Designing a nanobody against a Flavobacterium DUF4249 protein

Our target is a DUF4249 family protein from Flavobacterium: MEFNGKELRAETTIPESVSIKELAIEKIDDFKRKIGIAFIDPDSKNYYQIATKIVGKDSLFIPTLYGTIDDETFTTKNVKLNLLKGIQFYPVENTETYFPSGKIVEVKLRTLEKKSYEFWNSWQNDILNGQNPLFPATFNLKSNIKGGLGIWAGYGADTKVIKMK

Our starting nanobody, numbered sequentially rather than by an antibody scheme, is: QVQLVESGGGLVQAGGSLRLSCAASGSLSNLLRIGWYRQAPGKQRELVAVIILGRFARYADSVEGRSTISSDNAKNTVYLQLSSLKPEDTAVYYCNAILLNANILFDLDEYWGQGTQVTVSS

Backbone model:
Amino acid sequence: MEFNGKELRAETTIPESVSIKELAIEKIDDFKRKIGIAFIDPDSKNYYQIATKIVGKDSLFIPTLYGTIDDETFTTKNVKLNLLKGIQFYPVENTETYFPSGKIVEVKLRTLEKKSYEFWNSWQNDILNGQNPLFPATFNLKSNIKGGLGIWAGYGADTKVIKMK
Amino acid sequence: QVQLVESGGGLVQAGGSLRLSCAASGSLSNLLRIGWYRQAPGKQRELVAVIILGRFARYADSVEGRSTISSDNAKNTVYLQLSSLKPEDTAVYYCNAILLNANILFDLDEYWGQGTQVTVSS
């Protein structure tokens, strides 16, 4: 099968979604919250991406730190993880790694095709290592779809909403 | 464990300059973010400047153009240079470091210094 829009091939391109079982909040201080996610990893092979969107602040879902995951890293099917806000560099207050109190956050659990996982895992590792020669002098998270960010693939998804109270 | 010790605070005339130091003891492996907050009397603590992933410096609007954050990795020390100081810069300045916690899946270790007083006289 060759190209045709966002969904390249129906029989091979859309992994089955996995539902978010629970979201939890931990208060870090008066201004900062940490989100926990729980879900069941089925027996089938899965590649995950967890992403967040702060309502009223973010225009797109931003992958969390460590949020691009091969299910081979899990030692149990009942997965519980902390979510760390994905790196944002602008403005300075968005450099905080915890979620701001009082905001509504959308949390998306994606199941990825292997190729999508490989791209996002490479991107994630480059960020986490702080040594990314793949991007110019600025690392822009404003969804600058230029060069390597133009991946078009189907994914499974479940989305839940939580208020950072 | 990491301990952060600030120094370089004190009394300075408006328009003057000051260099704050944050010396870290312990390992800064997996450092995600290190920088400076400040808290004036009766006000909430605010972010002043940070270095992210050891590379990317960012500044609050209130100090943009008159501050520089830098590091000396050999000395495990981060500096905040403030110039053109104003009375509203008077505050306790705190060093803050956030390390990625490899031992707890997807968590962070956060460390704070005890603070150093900066007082800007008019």

Every structure and every effect on binding here is a computational prediction, not a measurement.

We begin with I52N+L100A+L108E, which is predicted to diminish binding sharply. In the starting nanobody, I52 rests against the target's F89 and T95, L100 against its Y66, and L108 against its L84 and Y98. The variant has no reliable placement on the target. Making two of these hydrophobic side chains polar and shortening the third plausibly removes too much nonpolar contact, though we cannot apportion the blame. The starting design remains the template, the best design so far, on which we build.

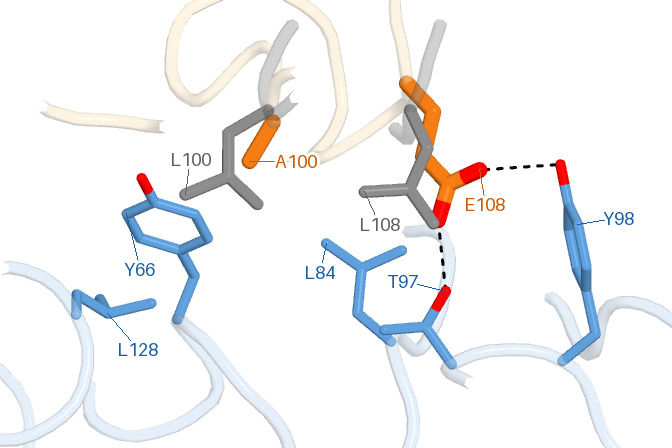
Binder substitutions L108E and L100A are shown near target Y66, L84 and Y98, with old side chains gray, new ones orange and target residues blue. Only one of the repeated predictions is pictured each time, with dashes for its possible hydrogen bonds; only those that persist from model to model count as bonds in the text.

Next comes L105I, in CDR3, and it is predicted to boost binding. The leucine lies against target L81, whereas the isoleucine only grazes target Y66. Next door, however, binder F106 gains a backbone hydrogen bond to target N82. Isoleucine branches closer to the main chain, so it may help by adjusting the loop's shape. I105 joins the template.

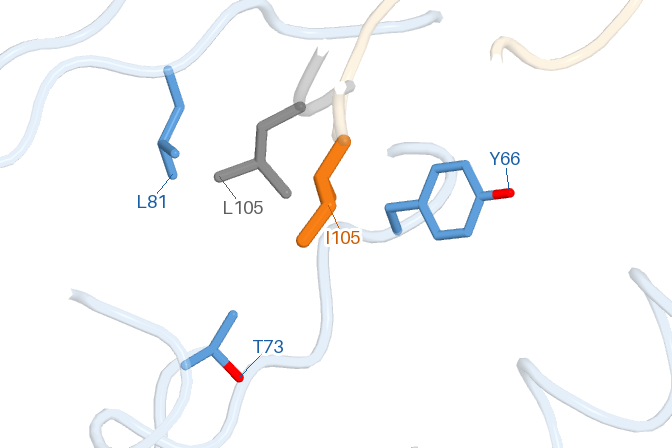
Binder L105I is shown with target Y66, T73 and L81.

With L32K+L53M+L100F, the prediction is diminished binding. In CDR1, K32 keeps the leucine's contacts with target L65, I87 and T97. Binder M53 adds target L128 to I87 and G130, while binder F100 reaches beyond target Y66 to L65 and L128. These contacts do not explain the decline, although a charged lysine among nonpolar neighbors could be costly. We keep the template.

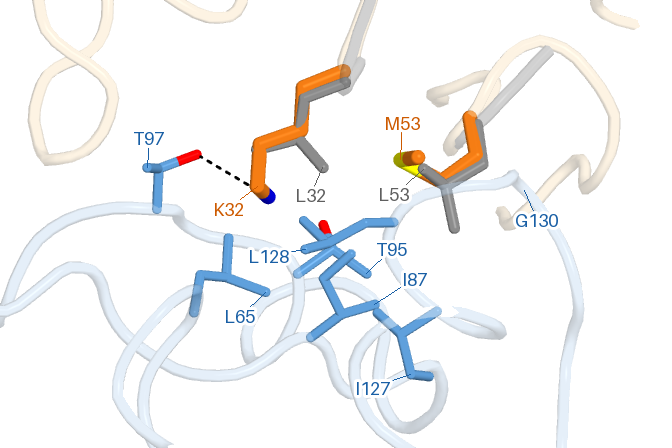
Binder L53M and L32K appear with target L65, I87, T97 and L128.

R33W+I52A+L100V is predicted to diminish binding greatly. Binder R33, in CDR1, hydrogen bonds to the side chain and backbone of target T95 and forms a salt bridge with target E96. Tryptophan cannot supply that charge, and the smaller residues at binder positions 52 and 100 offer less surface to target F89, T95 and Y66. Any of these changes might explain why the variant finds no convincing pose.

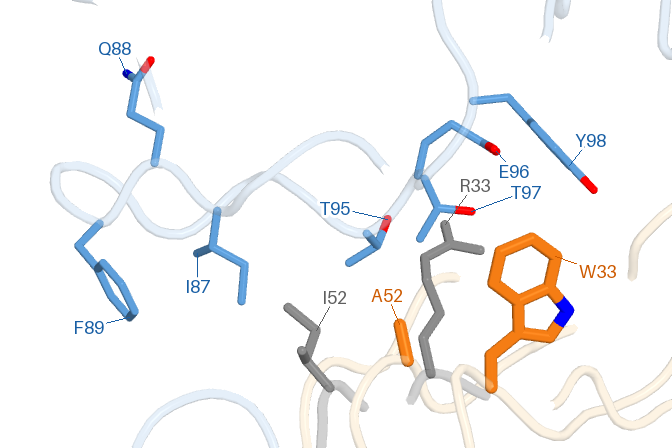
Binder R33W and I52A are shown with target F89, T95 and E96.

For V50S+F56Y+F106Y, predicted binding is also strongly diminished, and the placement is uncertain. In the template, V50 touches target T95, F56 lies along target F89 and G130 through N132, and F106 sits among target Y66, I69, L81 and N82. Each substitution introduces a hydroxyl, which may be expensive to bury without a hydrogen bond partner. None is retained.

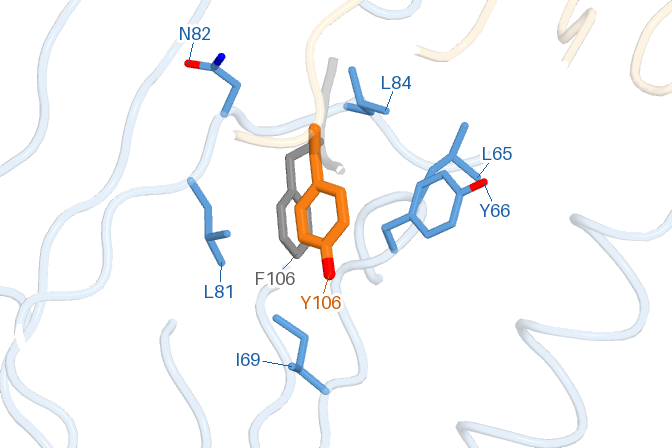
Binder F106Y appears among target Y66, I69, L81 and N82.

Now take I98Q, in CDR3, which is predicted to boost binding. The isoleucine merely brushes target T97, but the glutamine hydrogen bonds to target E96. An amide seems a better neighbor for that acid than an underused hydrocarbon. Binder R33 loses some packing with target T95, and binder L53 loses target G130, yet the balance is favorable and Q98 enters the template.

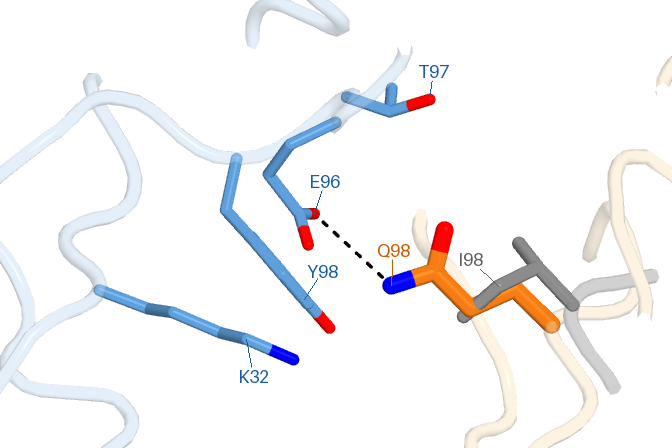
Binder I98Q is shown with target K32, E96, T97 and Y98.

I52Y+R58L+F106G is predicted to boost binding as well. In CDR2, Y52 preserves the contacts with target F89 and T95. Binder L58 gives up the arginine's hydrogen bond to the target F89 backbone and its contact with T95, but stays against F89 and reaches target L141. In CDR3, the phenylalanine that by now leans on target Y66 and L84 becomes a glycine that only skims N82 and L84. Elsewhere, binder R33 regains its packing with target T95, and framework Q44 loses target F31. Better nonpolar cover around F89 or a more flexible CDR3 could be responsible. All three substitutions go forward.

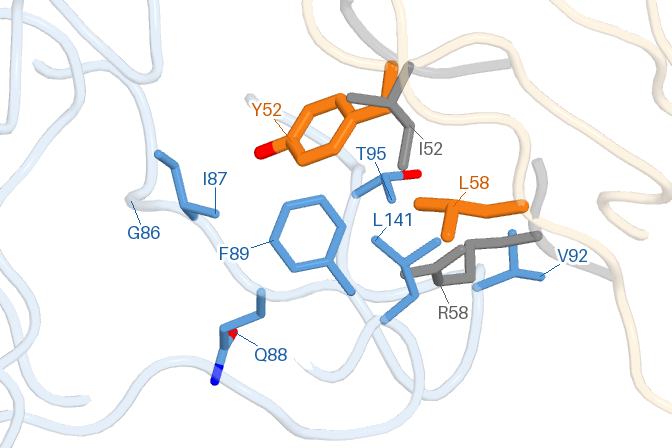
Binder I52Y and R58L appear with target F89, T95 and L141.

V50I+L53F+D107E is predicted to diminish binding substantially. Binder I50 still meets target T95, and F53 extends the leucine's contacts with target I87 and L128 to L65 and I127. Binder E107 keeps the aspartate's salt bridge to target K34 and hydrogen bond to N82, but comes close to the target's negative E26. Repulsion or crowding may outweigh the added contact, and the template stands.

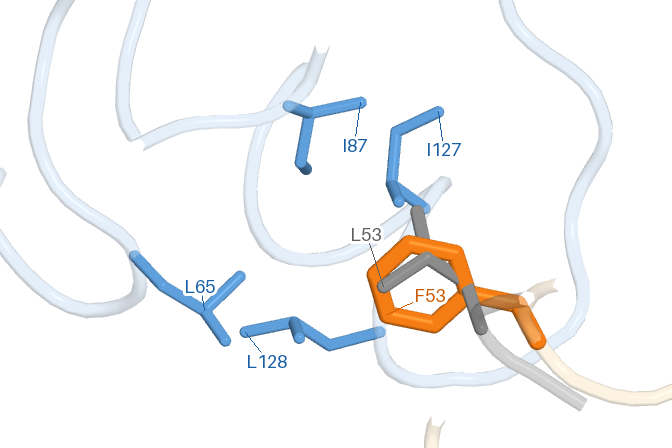
Binder L53F is shown with target L65, I87, I127 and L128.

L108I, on its own, leaves predicted binding about the same. The isoleucine holds on to target L84 and Y98 while losing T97, and binder E110 is no longer close to the like-charged target D29. Either isomer appears to suit this hydrophobic patch, so the template keeps its leucine.

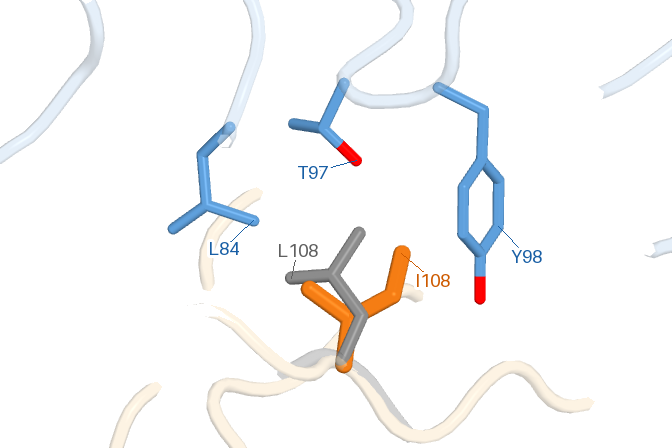
Binder L108I appears beside target L84, T97 and Y98.

With Y52D+L58I+D107I, binding is predicted to diminish steeply, and no dependable pose emerges. The aspartate puts a charge where the binder's tyrosine meets target F89 and T95, while I58 reshapes the side chain facing target F89 and L141. Binder I107 can reproduce neither the salt bridge to target K34 nor the side-chain hydrogen bonding available to aspartate near target N82. The chemistry is probably mismatched in both loops.

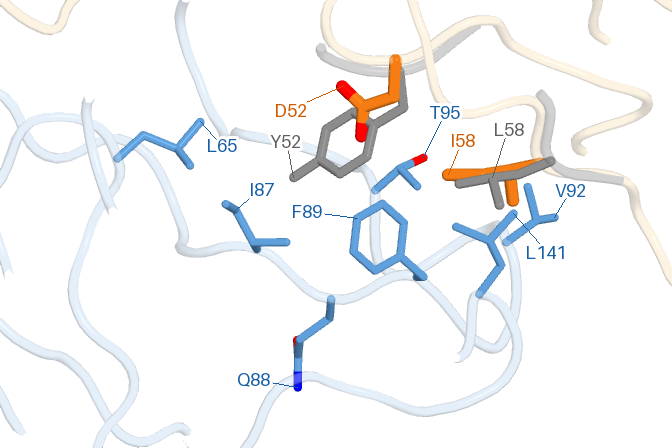
Binder Y52D and L58I, laid onto the earlier design's pose, are shown with target F89, T95 and L141.

R33E+V50S+F56W is predicted to diminish binding severely. Neither E33 nor S50 keeps a consistent hold on the target, and W56 meets target I87 instead of F89 and F139. The nanobody shifts, separating its Y52 and L58 from target F89 and its L47 from target V92. Reversing the charge opposite target E96 is a likely contributor, though this variant does not isolate it.

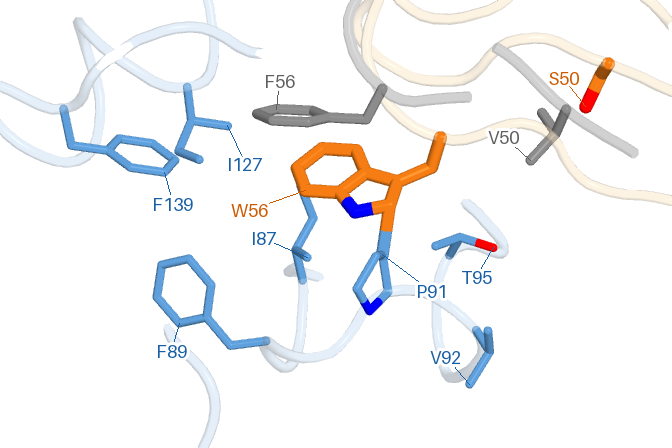
Binder F56W and V50S appear with target I87, F89, T95 and F139.

Turning to R55M+Y59V+E110Y, we again see greatly diminished binding in the prediction, with no trustworthy placement. In the template, R55 hydrogen bonds to the backbone of target D126 and I127, which methionine's side chain cannot do. Binder Y59 only grazes target V92. Binder E110 has mixed surroundings, pairing with target K32 but lying near the acidic D29 and E96. The lost polar contacts may account for the result.

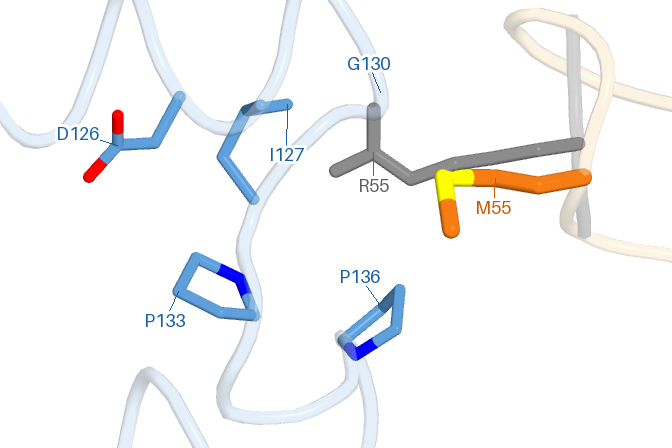
Binder R55M is shown with target D126, I127 and G130.

L53Y+R55I+Y59W is likewise predicted to diminish binding by a wide margin, leaving the pose unresolved. It enlarges the side chains facing target I87 and L128 and target V92, and again removes the arginine that bonds to the target's short helix at D126 and I127. That shared loss suggests binder R55 matters, although it changes in company both times.

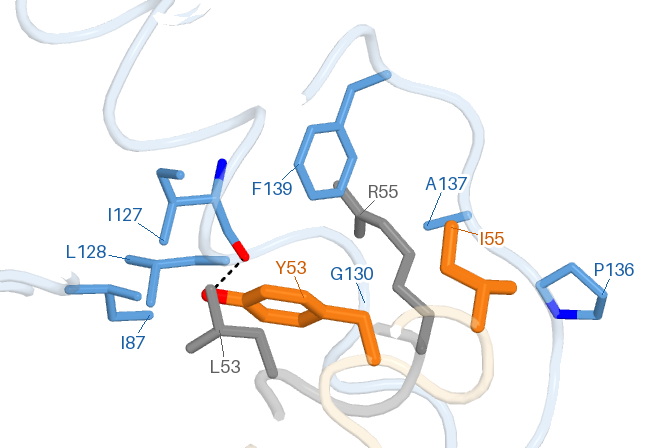
Binder L53Y and R55I appear with target I87, I127 and L128.

The single substitution R33Q is predicted to diminish binding sharply. Glutamine makes only glancing contact with target T95 and T97, and both the hydrogen bond to T95 and the salt bridge to E96 disappear. Here we can assign the effect to one position. Polarity alone seems insufficient, and the site apparently needs arginine's charge, its reach, or both.

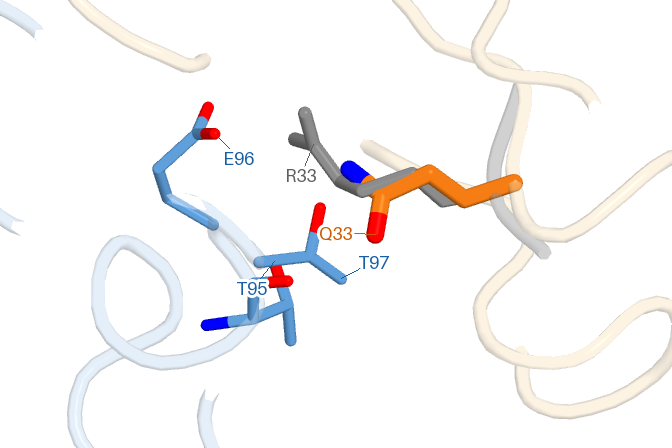
Binder R33Q is shown with target T95, E96 and T97.

For L32E+Y52F+L58Q, the prediction is much diminished binding. Binder E32, like the leucine, touches the target only lightly. F52 and Q58 both leave target F89, with the ring meeting target I87, T95 and T97 and the amide hydrogen bonding to T95. In this shifted pose, binder R33 loses its salt bridge, and binder L47 and V50 part from target V92 and T95. The new hydrogen bond seems poor compensation, and the template is unchanged.

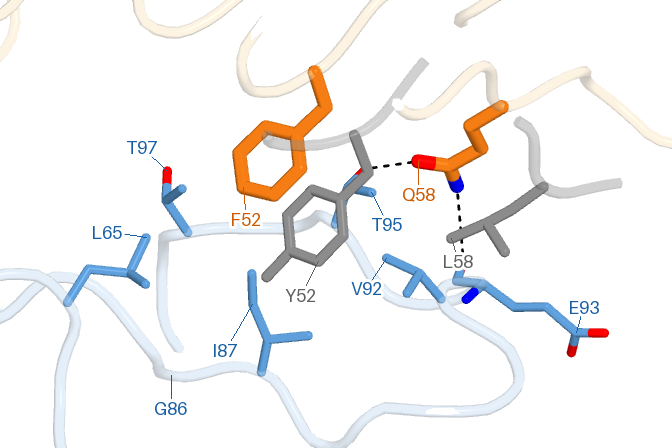
Binder Y52F and L58Q appear with target I87, T95 and T97.

N101G+L108I+E110D, all in CDR3, is predicted to boost binding. Binder position 101 has no persistent target contact before or after, and I108 retains target L84 and Y98. The shorter D110 gives up the salt bridge to target K32, but escapes the nearby acids D29 and E96 and hydrogen bonds to target Y98. Binder Q44 recovers target F31, and binder I104 picks up target L81. Since L108I alone makes little difference, reduced repulsion or a glycine-assisted change in the loop is the likelier cause. The template takes all three.

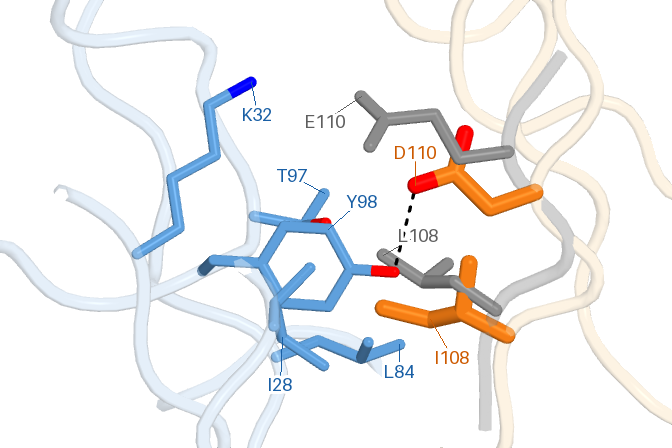
Binder L108I and E110D are shown with target K32, L84 and Y98.

The best design overall therefore carries I52Y+R58L+I98Q+N101G+L105I+F106G+L108I+E110D. Its interface is modelled with confidence, and it is predicted to bind far better than the starting nanobody. Its sequence is: QVQLVESGGGLVQAGGSLRLSCAASGSLSNLLRIGWYRQAPGKQRELVAVIYLGRFALYADSVEGRSTISSDNAKNTVYLQLSSLKPEDTAVYYCNAQLLGANIIGDIDDYWGQGTQVTVSS

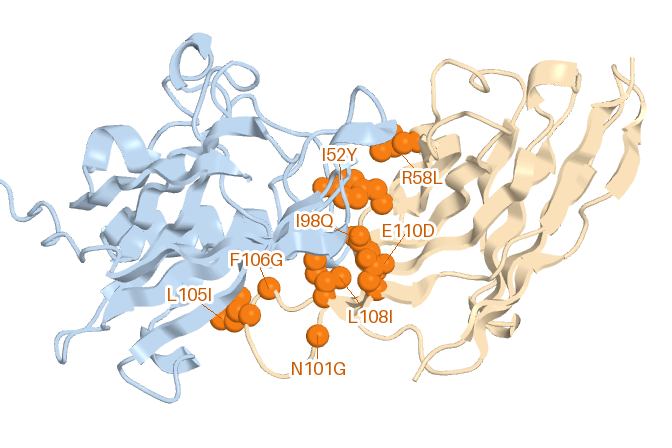
The final complex is shown with the target pale blue, the binder pale orange and the side chains that differ from the start as orange spheres.

So what does this target want? At its polar stretch from T95 to Y98, the predictions favor well-matched polar partners. The clearest cases are binder R33, which engages T95 and E96, and binder Q98, which in the final design hydrogen bonds to E96 and T97. Around target I87, F89 and T95, they favor aromatic and aliphatic side chains from CDR2, namely V50, Y52, L53, F56 and L58, with binder R55 nearby bonding to the backbone of target I127. That preference is less certain, because it rests on combined substitutions.

In CDR3, the predictions favor aliphatic residues at 100, 104, 105 and 108 against the target's Y66, I69, L81, L84 and Y98, and short acids at 107 and 110 to hydrogen bond with its N82 and Y98. Glycine is accommodated at binder positions 101 and 106. They argue against replacing binder R33, and more tentatively against removing binder R55, putting small polar or acidic side chains against target F89, or extending acids toward target E26, D29 and E96. Extra bulk is no guarantee either, since a variant can touch more of this target and still be predicted to bind less well.